The site on putative enoyl-CoA hydratase 1 from Alphaproteobacteria poses a mixed chemical problem. Small nonpolar side chains on a helix lie beside loops with exposed backbone groups, and charges of both signs are nearby. A minibinder, here of 76 residues, has to cover the nonpolar surface while replacing the hydrogen bonds that the polar groups make with water. All structures and binding effects here are computed rather than measured, and may be mistaken.

Target sequence: MRSLSRKAFKACLGQTFAPSRWFQVDQSRIDAFAATTDDHQFIHVDPEAAAQTQFAGTIAHGFLTLSMLSAMYYDAVPAIDGAELGVNYGFNKLRFLSPVKAGAYVRGHFTLTTVRQIKDDQLTNIWDVSVEIKGQERPALVAEWIGQQYF

Starting binder: DEKLFDFSGKNKHEEVNLDFGGEKYLIAALKFWVGDKDEIVVFIFDEDDDQRGQFEVPLDEDVDEVLEKKLRKIQQ

The predicted pose of the binder on its target:
Amino acid sequence: MRSLSRKAFKACLGQTFAPSRWFQVDQSRIDAFAATTDDHQFIHVDPEAAAQTQFAGTIAHGFLTLSMLSAMYYDAVPAIDGAELGVNYGFNKLRFLSPVKAGAYVRGHFTLTTVRQIKDDQLTNIWDVSVEIKGQERPALVAEWIGQQYF
Amino acid sequence: DEKLFDFSGKNKHEEVNLDFGGEKYLIAALKFWVGDKDEIVVFIFDEDDDQRGQFEVPLDEDVDEVLEKKLRKIQQ
């Protein structure tokens, strides 16, 4: 991915970047996450049983959708010139708003709400994040996400 | 003449150094999400790193043409 100068990145304060590409959350991805996290609850991994619930089919783990933020971010937000290390520092807020049905498509929207230069070699950035579900107005999740960049 | 900016493909941002009217600029153009659609936002910086301009261009318009008009106005 082509990088952006630090000056231009700081000028993006208050802007919402073009969203990431669409990512499909298919059953195979959900099953892999279930295996990785030891969360095999039937609403995620048993299509027949899940069909009998209010979801009418399997749904992704909320944490699966959250874990995909990094891929969405790297697709939507340019790297900063000279940055050597980006650190996922944490969240001030996180809400899961809508279930993500197996087979749905999601994409990330990122608004740069804070840029704080800590030192010549460190930025702290805060992002308003929304994960859109294709065809729905209500997002899968919203968050206030904190990252640090080291130069 | 080759275009400075082409957002018809996957490209989401570009930065170029540009000599215009005897002055040097850094021009950054990015796709942003505005009103439920992509638009191009262009930032103009001079040699002293001061921001001299910022403007929006719809995705279907020619960024290079709008930029030229803006730079002429800045230099007036």
């Amino acid at each position: 991915m082509r990088s952006l100068s630090r000056k231009a990145f700081k000028a993006c304060l208050g802007q919402t970047f073009a969203p990431s590409r669409w990512f499909q959350v298919d059953q195979s991805r959900i099953d892999a996450f279930a295996a990785t996290t030891d969360d095999h609850q039937f609403i995620h991994v048993d299509p027949e049983a899940a069909a009998q619930t209010q979801f009418a089919g399997t749904i992704a783990h909320g944490f699966l959708t959250l874990s995909m933020l990094s891929a969405m971010y790297y697709d939507a937000v340019p790297a900063i010139d000279g940055a050597e290390l980006g650190v996922n520092y944490g969240f001030n807020k996180l809400r899961f708003l809508s279930p993500v049905k197996a087979g749905a498509y999601v994409r990330g929207h990122f608004t740069l709400t804070t840029v704080r230069q800590i030192k010549d070699d460190q930025l702290t950035n805060i992002w308003d994040v929304s994960v859109e579900i294709k065809g729905q107005e209500r997002p899968a999740l919203v968050a206030e996400w904190i990252g640090q960049q080291y130069f | 003449d080759e275009k400075l900016f082409d957002f018809s493909g996957k490209n989401k941002h570009e930065e170029v150094n540009l000599d215009f009217g005897g002055e040097k600029y850094l021009i950054a153009a990015l796709k942003f999400w505005v009103g439920d659609k992509d638009e191009i936002v262009v930032f103009i910086f001079d040699e002293d790193d001061d921001q001299r301009g910022q403007f929006e261009v719809p995705l279907d318009e020619d960024v290079d043409e709008v930029l030229e008009k803006k730079l002429r106005k800045i230099q007036q």

Each variant is built on the incumbent, the best design so far, and compared with it. Substitutions are always in the binder, and the residues they contact belong to the target.

The first variant combines E15Q, L30A and F43L. Binder E15 hydrogen-bonds to the side chain and backbone of target S5, L30 rests against target L4 and C12, and F43 covers target A11. Predicted binding is sharply reduced, and no reliable bound arrangement emerges. Shrinking two nonpolar side chains probably costs burial, but the three effects cannot be separated.

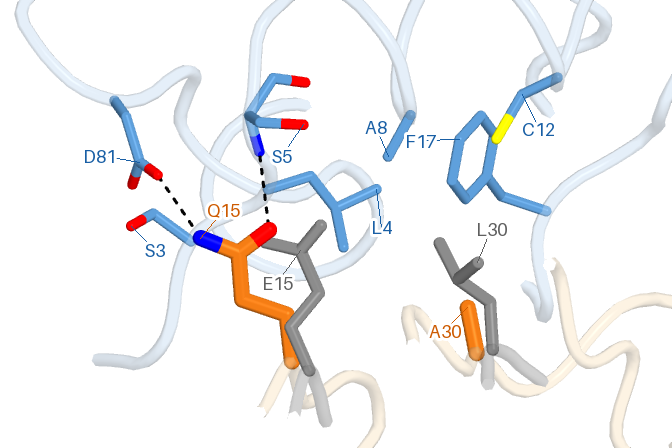
E15Q and L30A near target L4, S5 and C12, with old side chains in gray, new ones in orange and target residues in blue. Dashes in these pictures mark polar contacts in a single prediction; a bond that most other predictions lack is treated as absent in the text.

A28E changes an alanine on the binder's second strand that only grazes target A8. It is predicted to destabilize the complex severely. The binder cannot be placed with confidence, perhaps because there is little room or water for a carboxylate so close to the target helix.

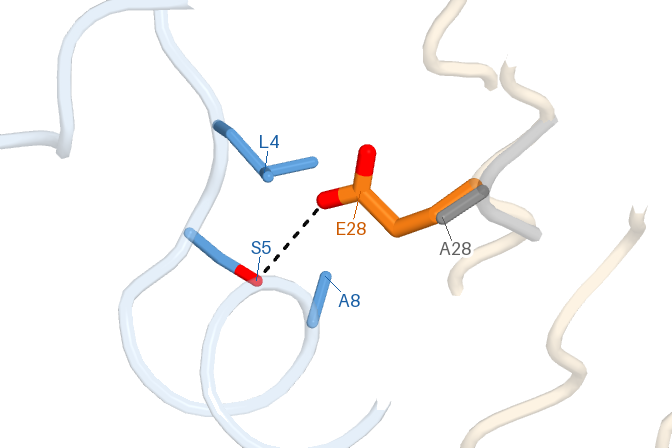
A28E beside target L4, S5 and A8.

E15D and L30F alter the binder's hydrogen-bond partner for target S5 and its contact with target L4 and C12. Predicted binding is greatly reduced. F30 reaches target A8 and F17 as well, and binder K31 gains contact with target A18, but the shorter D15 loses the bonds to S5. Either that loss or the ring's bulk could be responsible.

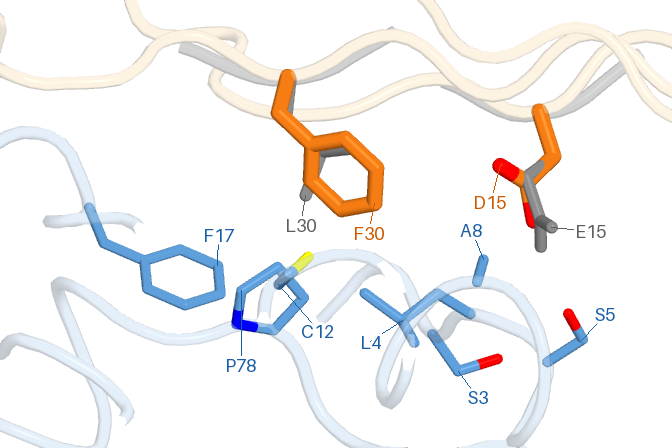
L30F and E15D with target L4, S5, A8, C12 and F17.

Next come L26I, D38M and F45G. Binder L26 skims target S5 and K7, D38 skims A18 and P19, and F45 lies against K7 and A8. Together they are predicted to destabilize the complex strongly, leaving no dependable model of it. F45G is the likeliest cause, since glycine removes a packing ring and tends to loosen a strand.

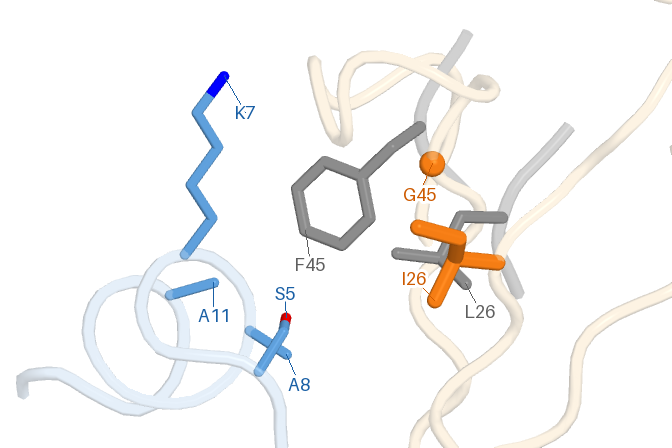
F45G and L26I near target S5, K7, A8 and A11.

E14K reverses the charge of a binder residue that forms a salt bridge with target R2. Predicted binding is essentially unchanged, so the starting design remains the incumbent. K14 makes no lasting contact, which suggests that the bridge contributes little, as is common for ion pairs exposed to water.

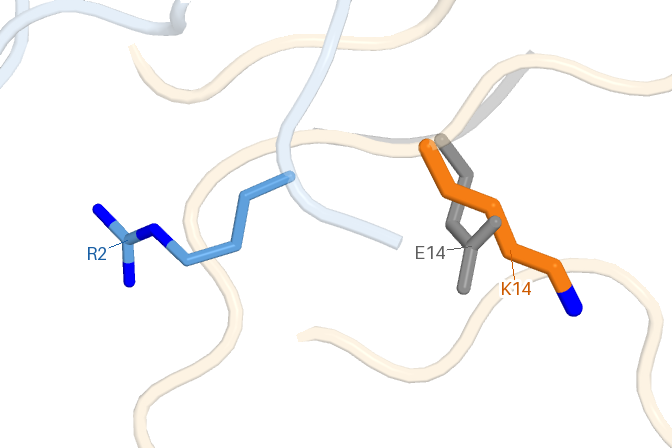
E14K beside target R2.

F43Y and F45N replace the third-strand rings that cover target A11, and K7 and A8, respectively. Predicted binding is much reduced, and the binder's position becomes uncertain. Both substitutions bring polar groups to a largely nonpolar contact, where they may shed water without finding partners.

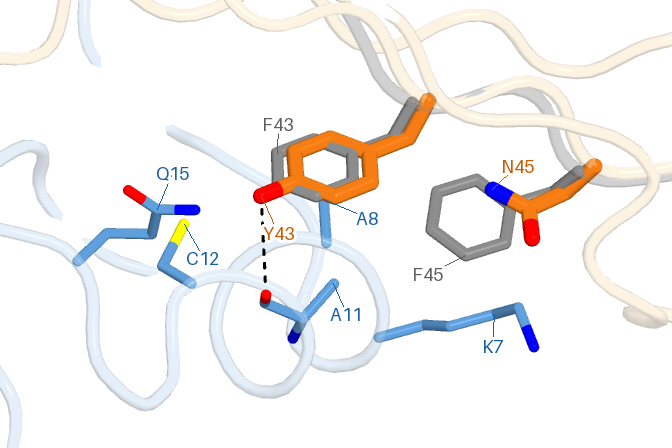
F43Y and F45N facing target K7, A8 and A11.

E14M and L30N change the binder's salt-bridge partner for target R2 and the leucine over target L4 and C12. The pair is predicted to destabilize the complex markedly. Both new side chains make only glancing contact, while binder H13 trades its hydrogen bond to the R2 backbone for one to the backbone of target A76 and meets F17. Since position 14 tolerates lysine, the polar asparagine in a nonpolar patch is the stronger suspect.

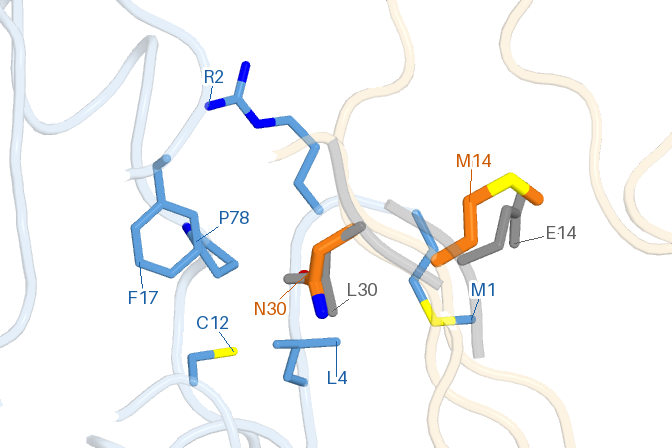
L30N and E14M with target R2, L4, C12 and F17.

F32M replaces a second-strand ring that sits against target C12, Q15, T16 and F17. Predicted binding is improved, and this variant becomes the incumbent. M32 touches the same residues, so the contacts do not explain the gain, though a flexible thioether chain may fit this surface more easily than a rigid ring.

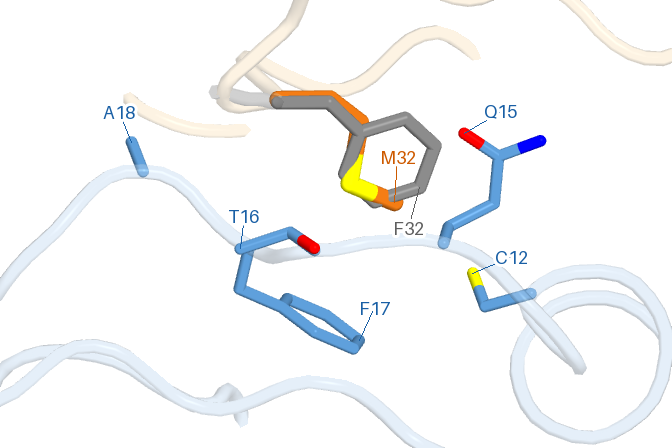
F32M against target C12, Q15, T16 and F17.

H13F and E14Y lie on the first strand. In the incumbent, H13 contacts target M1, R2, L4 and P78 and hydrogen-bonds to the R2 backbone, while E14 only brushes R2. The pair is predicted to stabilize the complex, and both are carried forward. F13 lies against target R2, S3, L4 and P78 and bonds to R2 through its own backbone, and binder K31 gains contact with target A18. Y14 remains marginal, so a more hydrophobic ring beside L4 and P78 is a plausible explanation, although H13F is not tested alone.

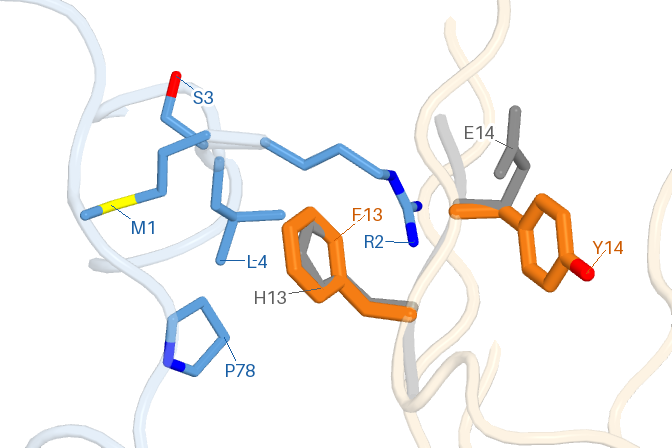
H13F and E14Y among target R2, S3, L4 and P78.

F45P substitutes the binder ring that now spans target K7, A8 and A11. Predicted binding is heavily reduced, with no trustworthy bound structure. Proline removes both the aromatic surface and a backbone NH, so it may damage the strand as well as the contact.

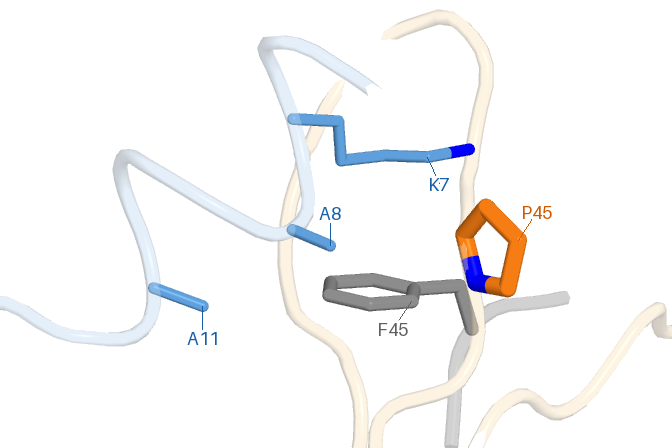
F45P laid onto the earlier design's pose, with target K7, A8 and A11.

Another variant carries E15K, K31E and D38E. Binder E15 bonds to target S5 near the like charge of D81, K31 pairs backbone to backbone with target A18, and D38 lightly touches A18 and P19. The set is predicted to destabilize the complex greatly, and no convincing docking is found. Lysine might be expected to attract D81, but losing the S5 bonds or reversing the charge at position 31 may outweigh any such benefit.

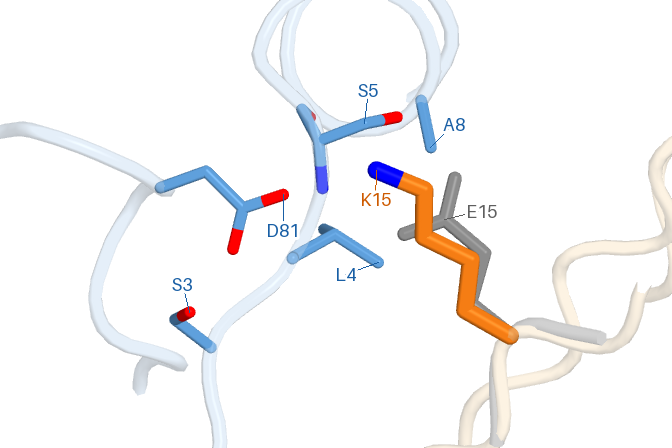
E15K laid onto the earlier design's pose, near target S5 and D81.

L30A, on its own, trims the leucine that meets target L4 and C12. Predicted binding is reduced. A30 keeps no steady contact, and binder F13 leaves target S3 for F17 and V77. A methyl group seems too small to fill the space.

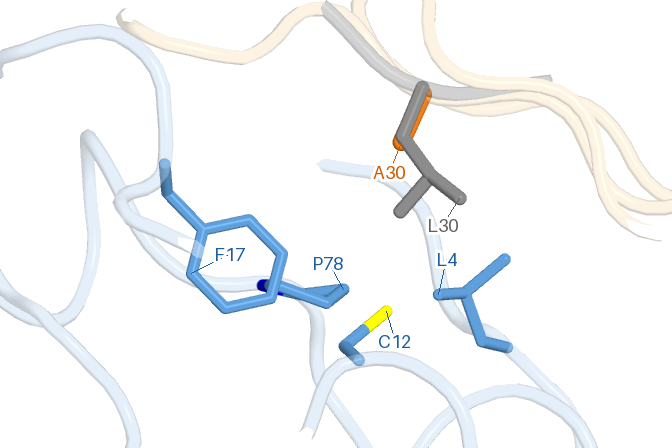
L30A with target L4, C12, F17 and P78.

E15W puts an indole in place of the carboxylate that bonds to target S5. This is predicted to destabilize the complex severely, and the binder has no well-defined placement. Lost hydrogen bonds or crowding could explain it. Along with the variants carrying glutamine, aspartate and lysine here, it suggests that glutamate's reach and charge suit S5, though only tryptophan is tested alone.

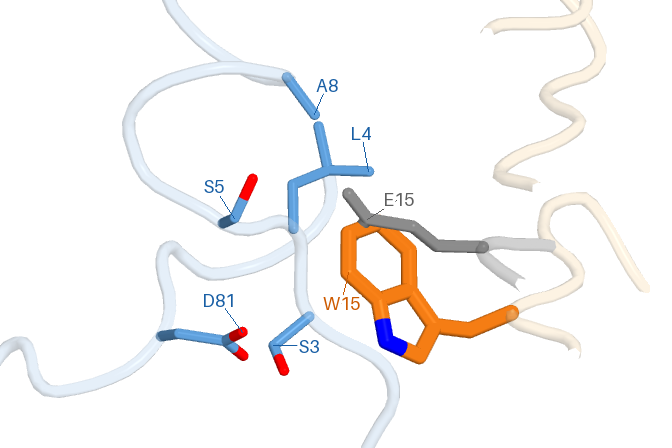
E15W near target L4, S5 and D81.

W33L replaces a tryptophan that covers target T16, P19 and H109 and pairs with the T16 backbone. Here predicted binding is reduced. L33 keeps the backbone bond and T16 contact but loses P19 and H109, while binder L26 settles against target K7. The broad indole apparently supplies a reach that leucine lacks.

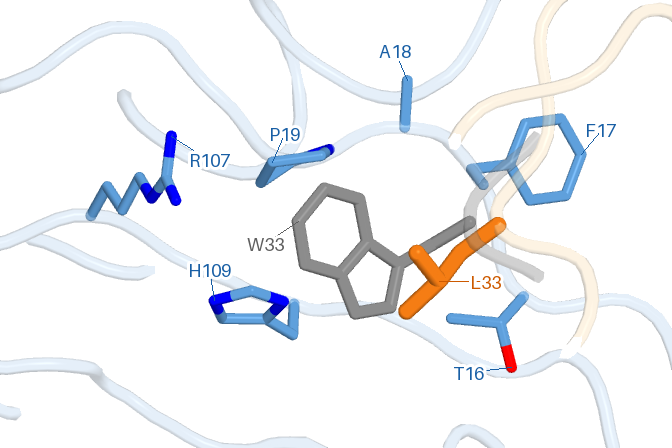
W33L with target T16, P19 and H109.

L30I moves the branch point of the side chain against target L4 and C12. Predicted binding is about unchanged, and the incumbent keeps its leucine. I30 retains L4 and exchanges C12 for target F17. Taken with alanine, asparagine and phenylalanine, this points to a preference for a medium-sized aliphatic group, with some freedom of shape.

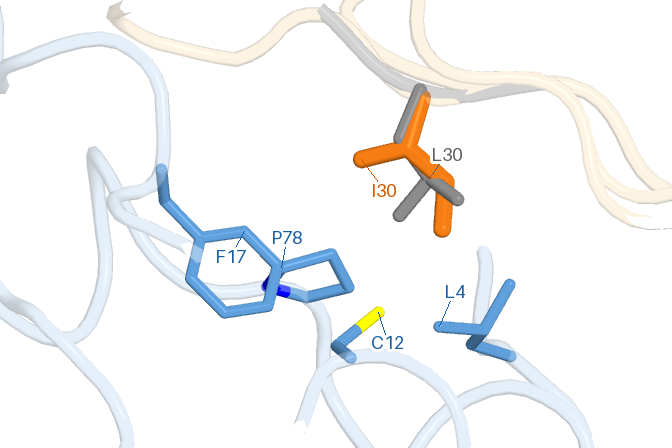
L30I beside target L4, C12 and F17.

K12R, Y14K and L26D come together. Binder K12 hydrogen-bonds to the backbones of target P19 and D75 and forms a salt bridge with D75, while Y14 merely brushes target R2 and L26 skims S5 and K7. The combination is predicted to stabilize the complex and becomes the incumbent. R12 keeps the lysine's interactions, adds a bond to the target A18 backbone and lies against D75 and A76. D26 forms a salt bridge with target K7, K14 stays peripheral, and binder K31 loses its packing against A18. The guanidinium's extra donors and the new ion pair may both help, but neither is isolated.

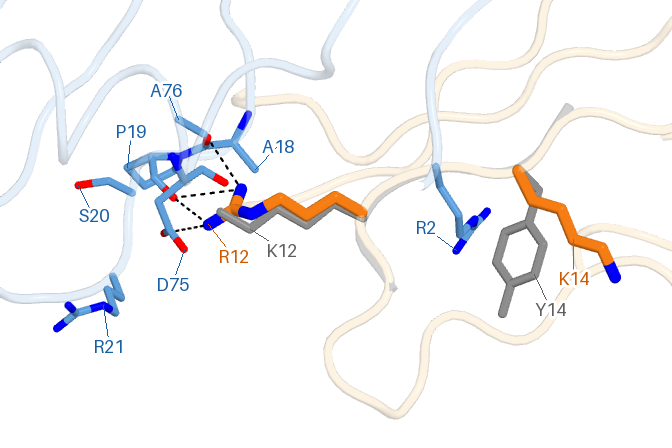
K12R and Y14K with target R2, A18, P19, D75 and A76.

This incumbent is the best design overall. It differs from the start by K12R, H13F, E14K, L26D and F32M, its interface is modelled with confidence, and its predicted binding is greatly improved.

Final binder: DEKLFDFSGKNRFKEVNLDFGGEKYDIAALKMWVGDKDEIVVFIFDEDDDQRGQFEVPLDEDVDEVLEKKLRKIQQ

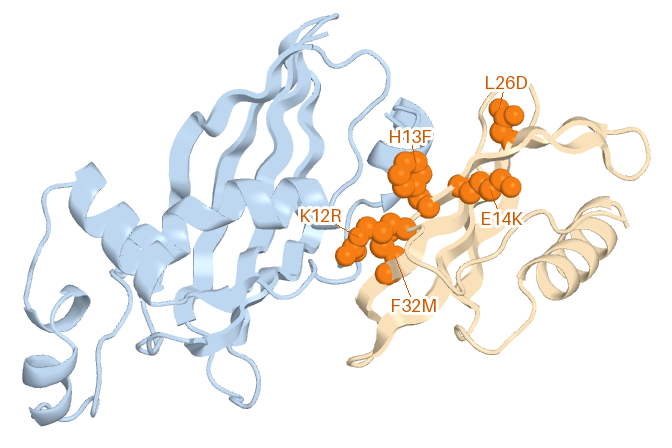
The final complex, with the target pale blue, the binder pale orange and side chains that differ from the start as orange spheres.

For this target, the predictions favor a nonpolar core of well-matched side chains. On the binder, that means leucine or isoleucine at 30 against target L4, methionine at 32 against C12 and F17, tryptophan at 33 reaching P19 and H109, and phenylalanines at 43 and 45 along the helix. Polar contacts surround this core, with binder E15 bonding to target S5 and the backbone of positions 31 and 33 pairing with target A18 and T16.

Phenylalanine at 13, arginine at 12 toward target D75 and aspartate at 26 toward target K7 are also favored, though only on the evidence of combined substitutions. Position 14 appears permissive. The predictions argue against glutamate at 28, replacing E15, shrinking the side chains at 30 or 33, adding polar groups to the core, and putting glycine or proline at 45.